The binder covered a largely helical surface of a peroxiredoxin from a Gemmatimonadota bacterium, where lysines and arginines bordered a patch of nonpolar side chains and a tyrosine. All structures and changes in binding described here were computed from modelled interfaces, and none was measured.

Target sequence: MNFSDTRRIGLRWSGDALIFTGGTGDGPEIAIDGDSSQGPSPMELLLLSLAGCMAIDLRMILEKSRVPVKSLEIDATGERAGEAPKKYELIHLVCRITGPGEEHESQVQRALDLSRDKYCSVLHSLHPEISMDISVERT

Starting 92-residue minibinder: GEERRRRIAEAVVEAIERDPERFIEEAEEEFEDNLDDIDIAIYIDLLKMATEEYAEDPSALEDFEEAAEIFAEDMVEEYPDAIERVARRALQ

Predicted starting complex, target first:
């Protein structure tokens, strides 16, 4: 089965400040705010897209491993260069999972490794010079 | 039906446990045109990782056996004819 290799989004200025709204056209829209007041900034959205991609991978892979997951949360931070264009130099992600027991430790680590090393398309679309510090915690 | 799927699953587990590296090679060849299907790719990768961990640490036997059972059960449910061919070739 082939799937679309093209993704499309639209974005428009709200008419107010640095606030934009947009989406795929088929569902709810999101706000993007250069001042991070009425919605995340573009740099914050980049972190959310990365975290979302990894969370989805973890959910899919752990399901296929028959590992129970009660909750899955991600905290992400990014450190930006001091000079323009102030690109990320380091991104730190911590994936926190409840449900797996101690007996699932290797399976949880496998899931993280597979996402990081192969399946996370957002991660692999980012500039390779960005340092990535990605970990998973069972709680 | 159910009896056929059970028989195929047993053959798949036997093939994996006999020679997991040979089984994985045959599976990759059989599903070569389907590796863009993320579900198939994930199942094969999970079996690969369990195989590698067991090869490096014999105490991982139970994890490896569980991975083989899950692989067999889920792949037979979705791809019974293809995975039967893989098991047959791997056991030759």
């Amino acid at each position: 089965m082939n799937f679309s290799d093209t993704r499309r989004i639209g974005l428009r200025w709200s008419g107010d400040a640095l606030i934009f709204t947009g989406g795929t056209g088929d569902g709810p829209e999101i706000a993007i705010d250069g001042d991070s007041s009425q919605g995340p900034s573009p740099m914050e959205l980049l972190l959310l897209s990365l975290a979302g991609c990894m969370a989805i991978d973890l959910r899919m892979i752990l399901e296929k491993s028959r590992v129970p997951v009660k909750s899955l949360e991600i905290d992400a931070t990014g450190e930006r260069a001091g000079e323009a264009p102030k690109k990320y130099e380091l991104i730190h992600l911590v994936c926190r999972i409840t449900g797996p027991g101690e007996e699932h430790e290797s399976q949880v680590q496998r899931a993280l490794d597979l996402s990081r090393d192969k399946y996370c398309s957002v991660l692999h679309s980012l500039h390779p010079e960005i340092s990535m510090d990605i970990s998973v915690e069972r709680t | 039906g159910e009896e056929r799927r059970r028989r195929i699953a047993e053959a798949v587990v036997e093939a994996i446990e006999r020679d997991p590296e040979r089984f994985i090679e045959e599976a990759e060849e059989e599903f070569e045109d389907n590796l863009d299907d993320i579900d198939i790719a994930i199942y094969i990768d999970l079996l690969k990782m369990a195989t590698e961990e067991y090869a490096e640490d014999p105490s991982a036997l139970e994890d490896f056996e569980e991975a083989a059972e899950i692989f067999a059960e889920d792949m037979v449910e979705e791809y019974p004819d293809a995975i039967e061919r893989v098991a047959r070739r791997a056991l030759q």

Helix 3 of the binder lay across target M60, I61, K64, R110, L114, K118 and Y119, while helix 4 reached target R66 and S106. Each mutant carried substitutions in the binder and was compared with the parent, the best design up to that point.

The Y43→R + D45→N mutant was much less likely to bind, by the model. R43 still lay against target K64, as the tyrosine had, but placed like charges together. N45 hydrogen-bonded to target K118 and Y119 but lacked the aspartate's salt bridge to K118, and the backbone hydrogen bond from binder I42 to Y119 disappeared. Both changes plausibly suited this basic surface poorly.

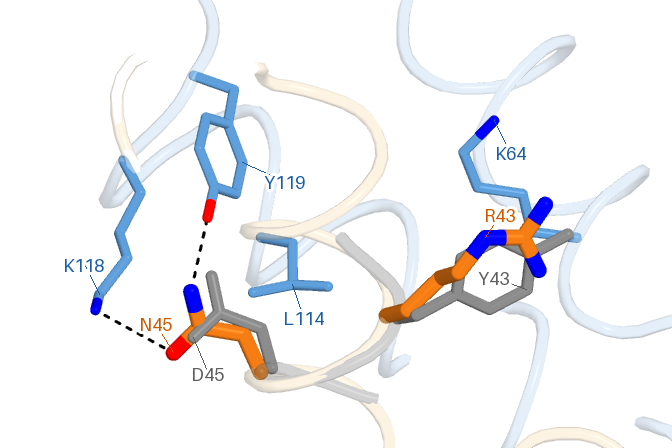
Y43→R and D45→N near target K64, L114, K118 and Y119, with old side chains in gray, new ones in orange and target residues in blue. Throughout, dashed lines are the polar contacts of just the one model drawn; some don't hold up in repeat predictions, and the text doesn't count them.

With I42→D + E53→S, predicted binding became far less likely. Binder I42 had nestled among target I61, K64 and Y119, and E53 had paired with target R110. The mutant could not be placed reliably, so its contacts were unknown, but a charge in a nonpolar site and a missing salt bridge were both possible causes.

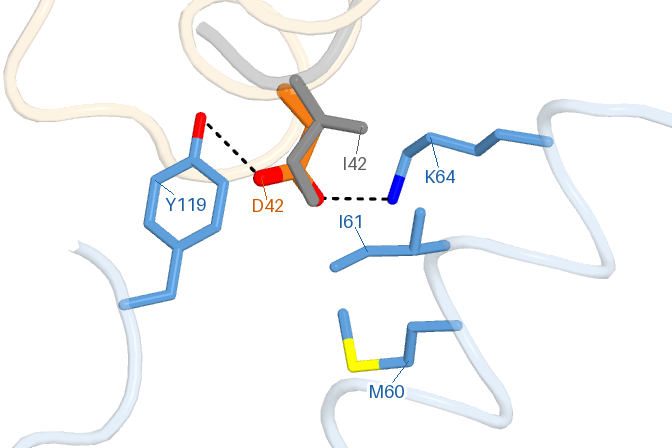
I42→D with target M60, I61, K64 and Y119.

D36→S + I38→V left the modelled likelihood of binding about the same. The loop residue D36 had only grazed target M1, and serine made no lasting contact. The shorter V38 retained target Y119 but lost M60, suggesting that the M60 contact mattered little.

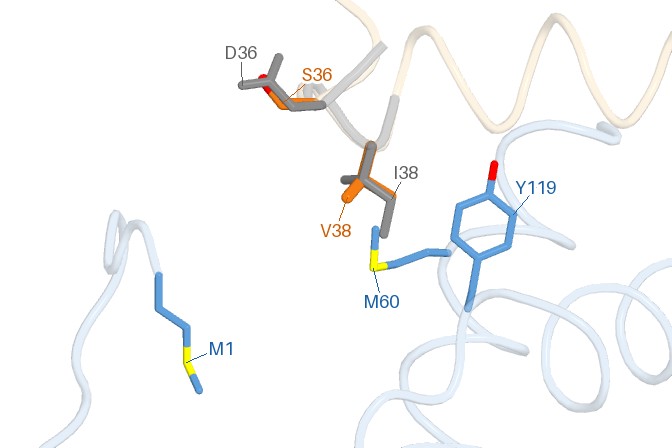
D36→S and I38→V with target M1, M60 and Y119.

The model rated E66→D + I70→W about as likely to bind as the parent. Shortening binder E66 removed a marginal contact with target Q107. W70 preserved the packing against target R66 and extended it to S65, while binder D45 lost contact with target L114, and L46 with both I61 and L114. These gains and losses may have offset each other.

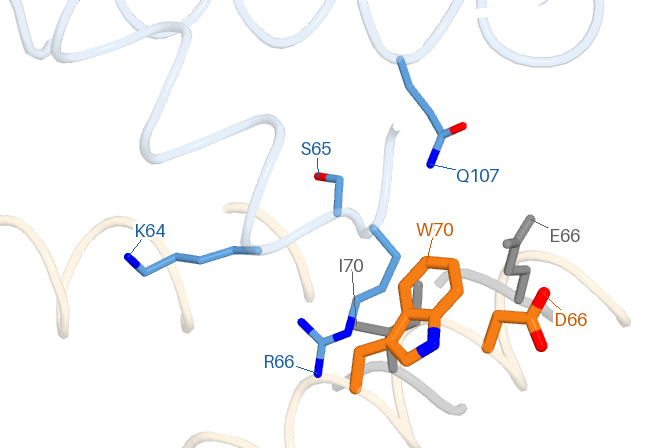
E66→D and I70→W with target K64, S65, R66 and Q107.

A50→K + I70→M was less likely to bind in the model. Binder A50 had scarcely reached target R110, and lysine brought a probably unfavorable positive charge beside it. M70 rested on target R66 as isoleucine had. Elsewhere, binder I42 lost its backbone hydrogen bond to target Y119, and D45 and L46 lost packing on L114 and I61, respectively.

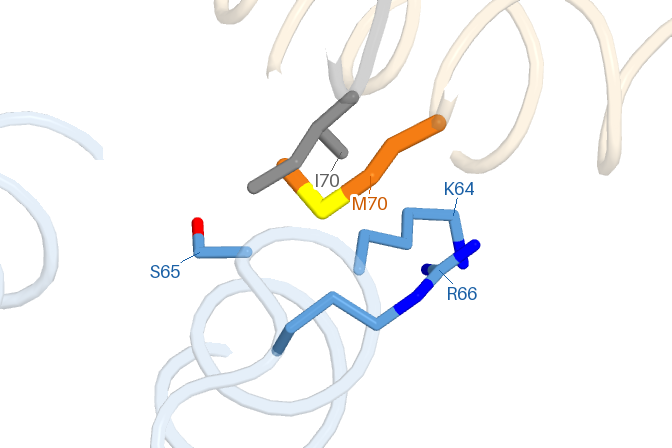
I70→M with target K64, S65 and R66.

For D45→V + D63→S, the computed likelihood of binding fell sharply. V45 still touched target L114 but could neither pair with K118 nor hydrogen-bond to Y119, and the backbone bonds from binder A41 and I42 to Y119 also vanished. S63 gave up the hydrogen bond to target S106. The disrupted network around the tyrosine was a likely contributor.

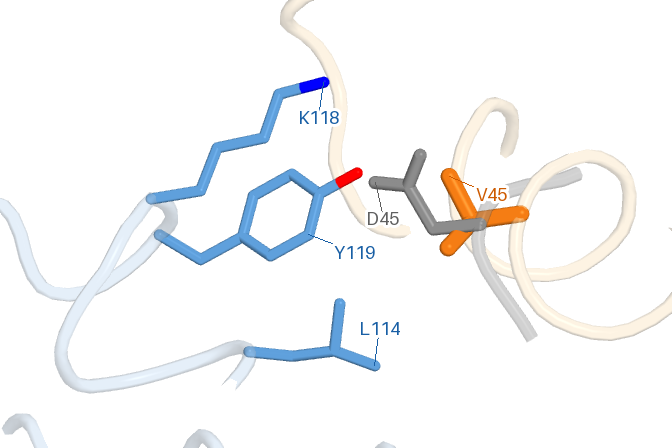
D45→V with target L114, K118 and Y119.

A41→S + Y43→K made no appreciable difference to predicted binding. S41 kept the alanine's contacts with target Y119 and added hydrogen bonds to K118 and Y119, whereas K43 no longer sat against target K64. A gain at one position may have masked a loss at the other.

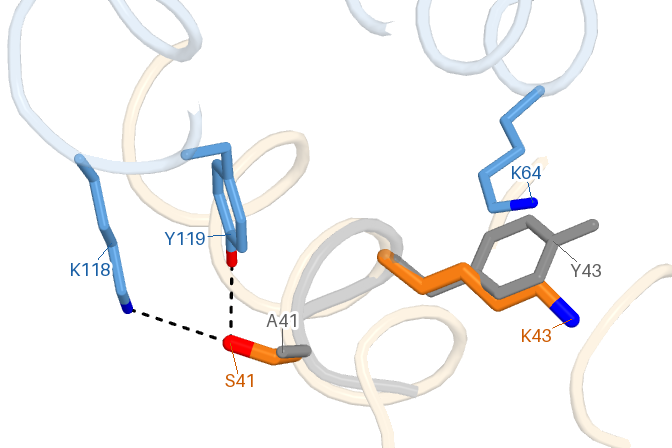
A41→S and Y43→K with target K64, K118 and Y119.

The E53→V + I70→E mutant was, by the model, much less likely to bind. Valine only brushed target R110, with which the glutamate had formed a salt bridge. E70 lay against target R66 without forming a bridge of its own, and binder L46 lost target I61. The missing charge pair at R110 offered one explanation, though the substitutions were not tested separately.

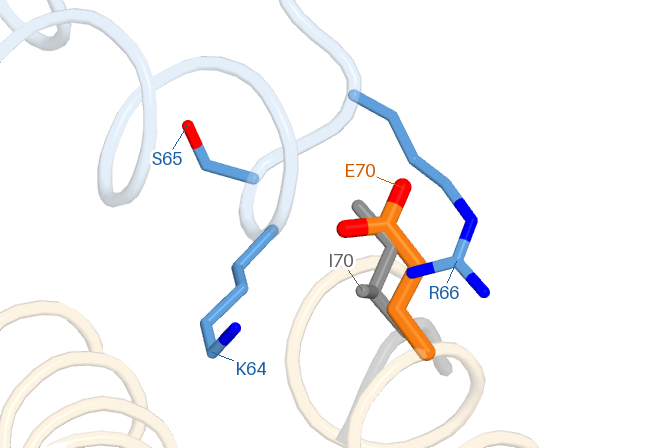
I70→E with target K64, S65 and R66.

After D45→Y + A50→Y, binding was predicted to be far less likely, and no dependable binding geometry emerged. Tyrosine could not replace the charge that binder D45 had presented to target K118. The bulky rings may also have crowded the interface, including the space beside target R110 where A50 had sat.

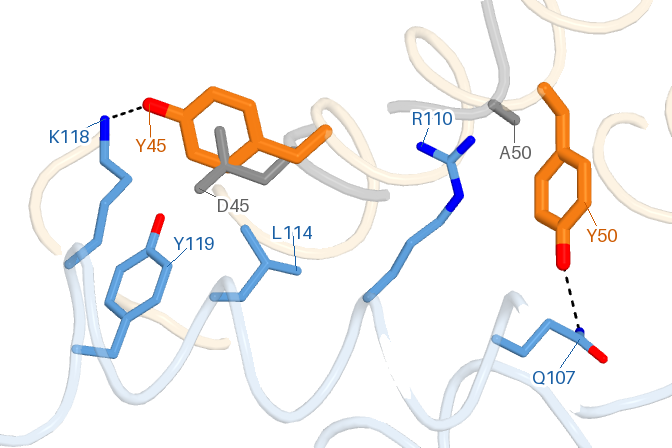
D45→Y and A50→Y with target Q107, R110, L114, K118 and Y119.

I38→P + E69→R was more likely to bind, according to the model, and became the parent. P38 gave up packing on target M60 and Y119 and only skimmed K64, while R69 put a positive charge near target R66, where the glutamate had made no stable contact. Binder D39 and A41 also lost packing on target K64 and Y119, respectively. The contacts did not explain the improvement. Proline is often tolerated near the start of a helix and may have helped set its geometry.

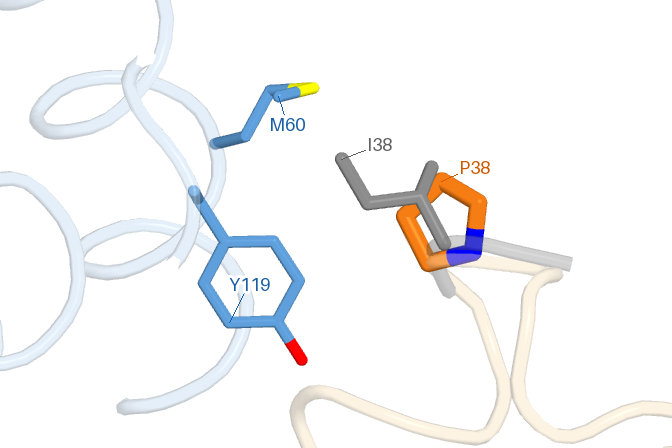
I38→P with target M60 and Y119.

On this background, A41→S + A67→M raised the modelled likelihood of binding and was carried forward. Binder A41 now only grazed target Y119, whereas serine hydrogen-bonded to it through both backbone and side chain. Position 67 made no persistent target contact as either residue, but binder D63 exchanged target S106 for a hydrogen bond to Q107 and a salt bridge to R110, and E53 lost its packing on R110. The gain could have come from S41, from the new D63 contacts or from both.

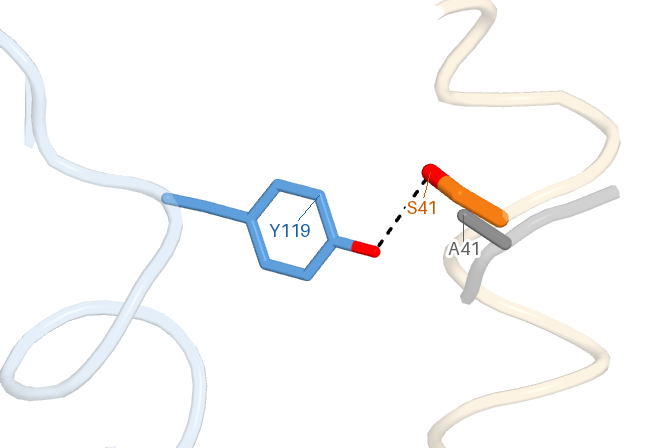
A41→S with target Y119.

The model judged Y43→R + L61→R less likely to bind than the new parent. R43 again kept the packing on target K64 while setting a like charge next to it, so repulsion was a reasonable inference. Binder position 61 stayed clear of the target, although an effect on the binder's own fold could not be excluded.

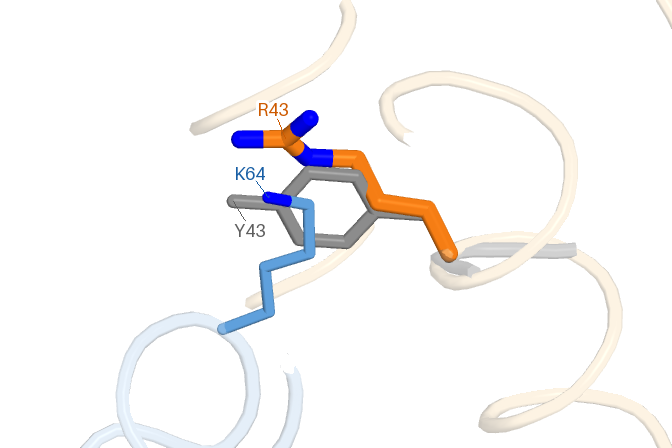
Y43→R with target K64.

Y43→Q + E73→M made binding much less likely in the prediction. Q43 retained only a faint contact with target K64, and binder L46 lost that lysine too. The uncharged M73 hardly reached target R66, with which the glutamate had formed a salt bridge. Losses on both helices probably contributed.

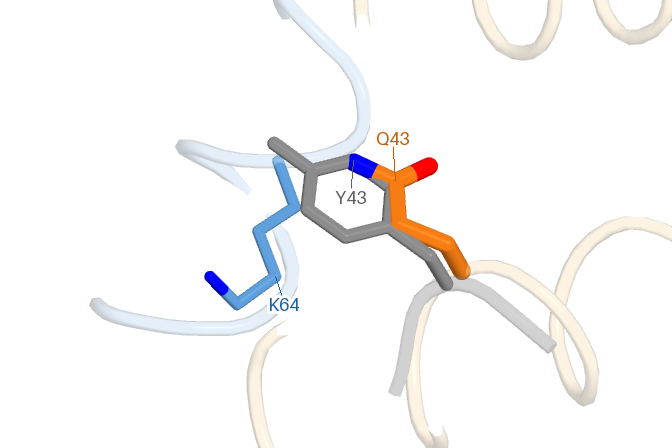
Y43→Q with target K64.

With E28→L + E62→D, the computed likelihood of binding was essentially unchanged. Neither position, in binder helices 2 and 4 respectively, engaged the target consistently before or after substitution, in keeping with the neutral result.

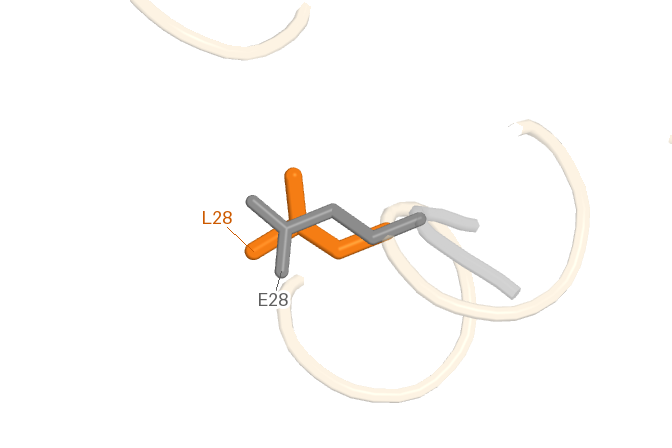
E28→L, with no target residue close enough to be drawn.

Y43→Q + D45→V was far less likely to bind, by the model. This time Q43 maintained the packing on target K64, but V45 again kept only L114 and lost K118 and Y119. Binder L46 also lost target R110, and D63 its hydrogen bond to Q107. Every mutant lacking D45 had fared much worse, which pointed to the aspartate, although it was never replaced alone.

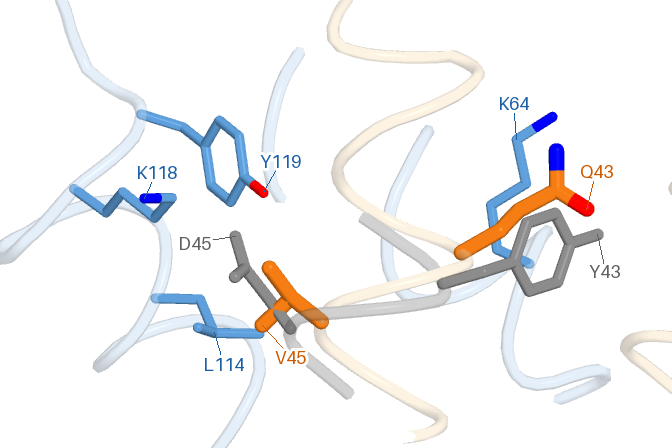
Y43→Q and D45→V with target K64, L114, K118 and Y119.

D39→F + E73→D greatly reduced the predicted likelihood of binding. Phenylalanine made only slight contact with target K64, replacing both the packing and the salt bridge of D39, and binder L46 lost K64 as well. D73 kept its negative charge but no longer engaged target R66, suggesting that the longer reach of glutamate was needed there.

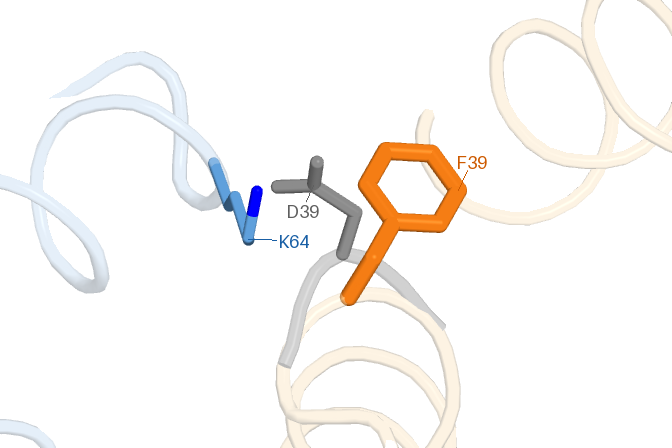
D39→F with target K64.

The best design overall combined I38→P + E69→R with A41→S + A67→M. By the model, it was much more likely to bind than the starting design, and its interface was predicted with confidence.

Final sequence: GEERRRRIAEAVVEAIERDPERFIEEAEEEFEDNLDDPDISIYIDLLKMATEEYAEDPSALEDFEEMARIFAEDMVEEYPDAIERVARRALQ

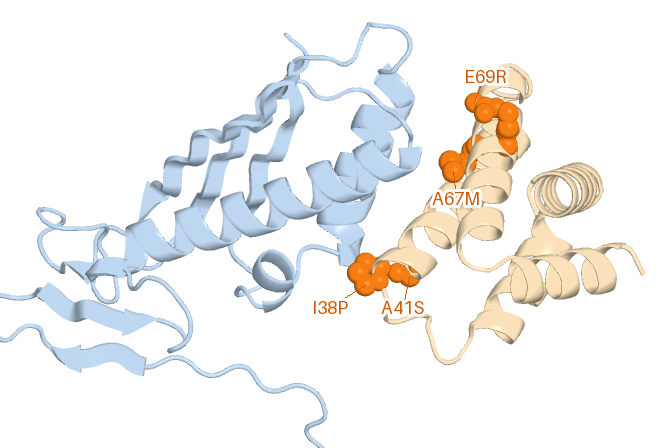
The final complex, with the target in pale blue, the binder in pale orange and side chains that differ from the start as orange spheres.

The predictions favored a nonpolar core flanked by acidic residues, though the paired substitutions left individual contributions uncertain. Binder I42, L46 and M49 supplied aliphatic side chains for the patch formed by target I61, L114 and Y119 and the stems of K64 and R110. Y43 laid an aromatic ring on target K64, and I70 packed against target R66. Around this core, binder D39 paired with target K64, D45 with K118, E53 and D63 with R110, and E73 and D74 with R66. Target Y119 was best served by hydrogen bonds from binder D45, a small polar S41 and the backbone at positions 41 and 42. Proline at 38, arginine at 69 and methionine at 67 belonged to the favored design without clear roles at the interface.

The model generally disfavored mutants that removed the acids at binder positions 39, 45, 53 or 73, shortened E73, or put a charge at 42. Arginine or glutamine at 43 and lysine or tyrosine at 50 also appeared only in mutants predicted to be less likely to bind, and were the further choices to avoid.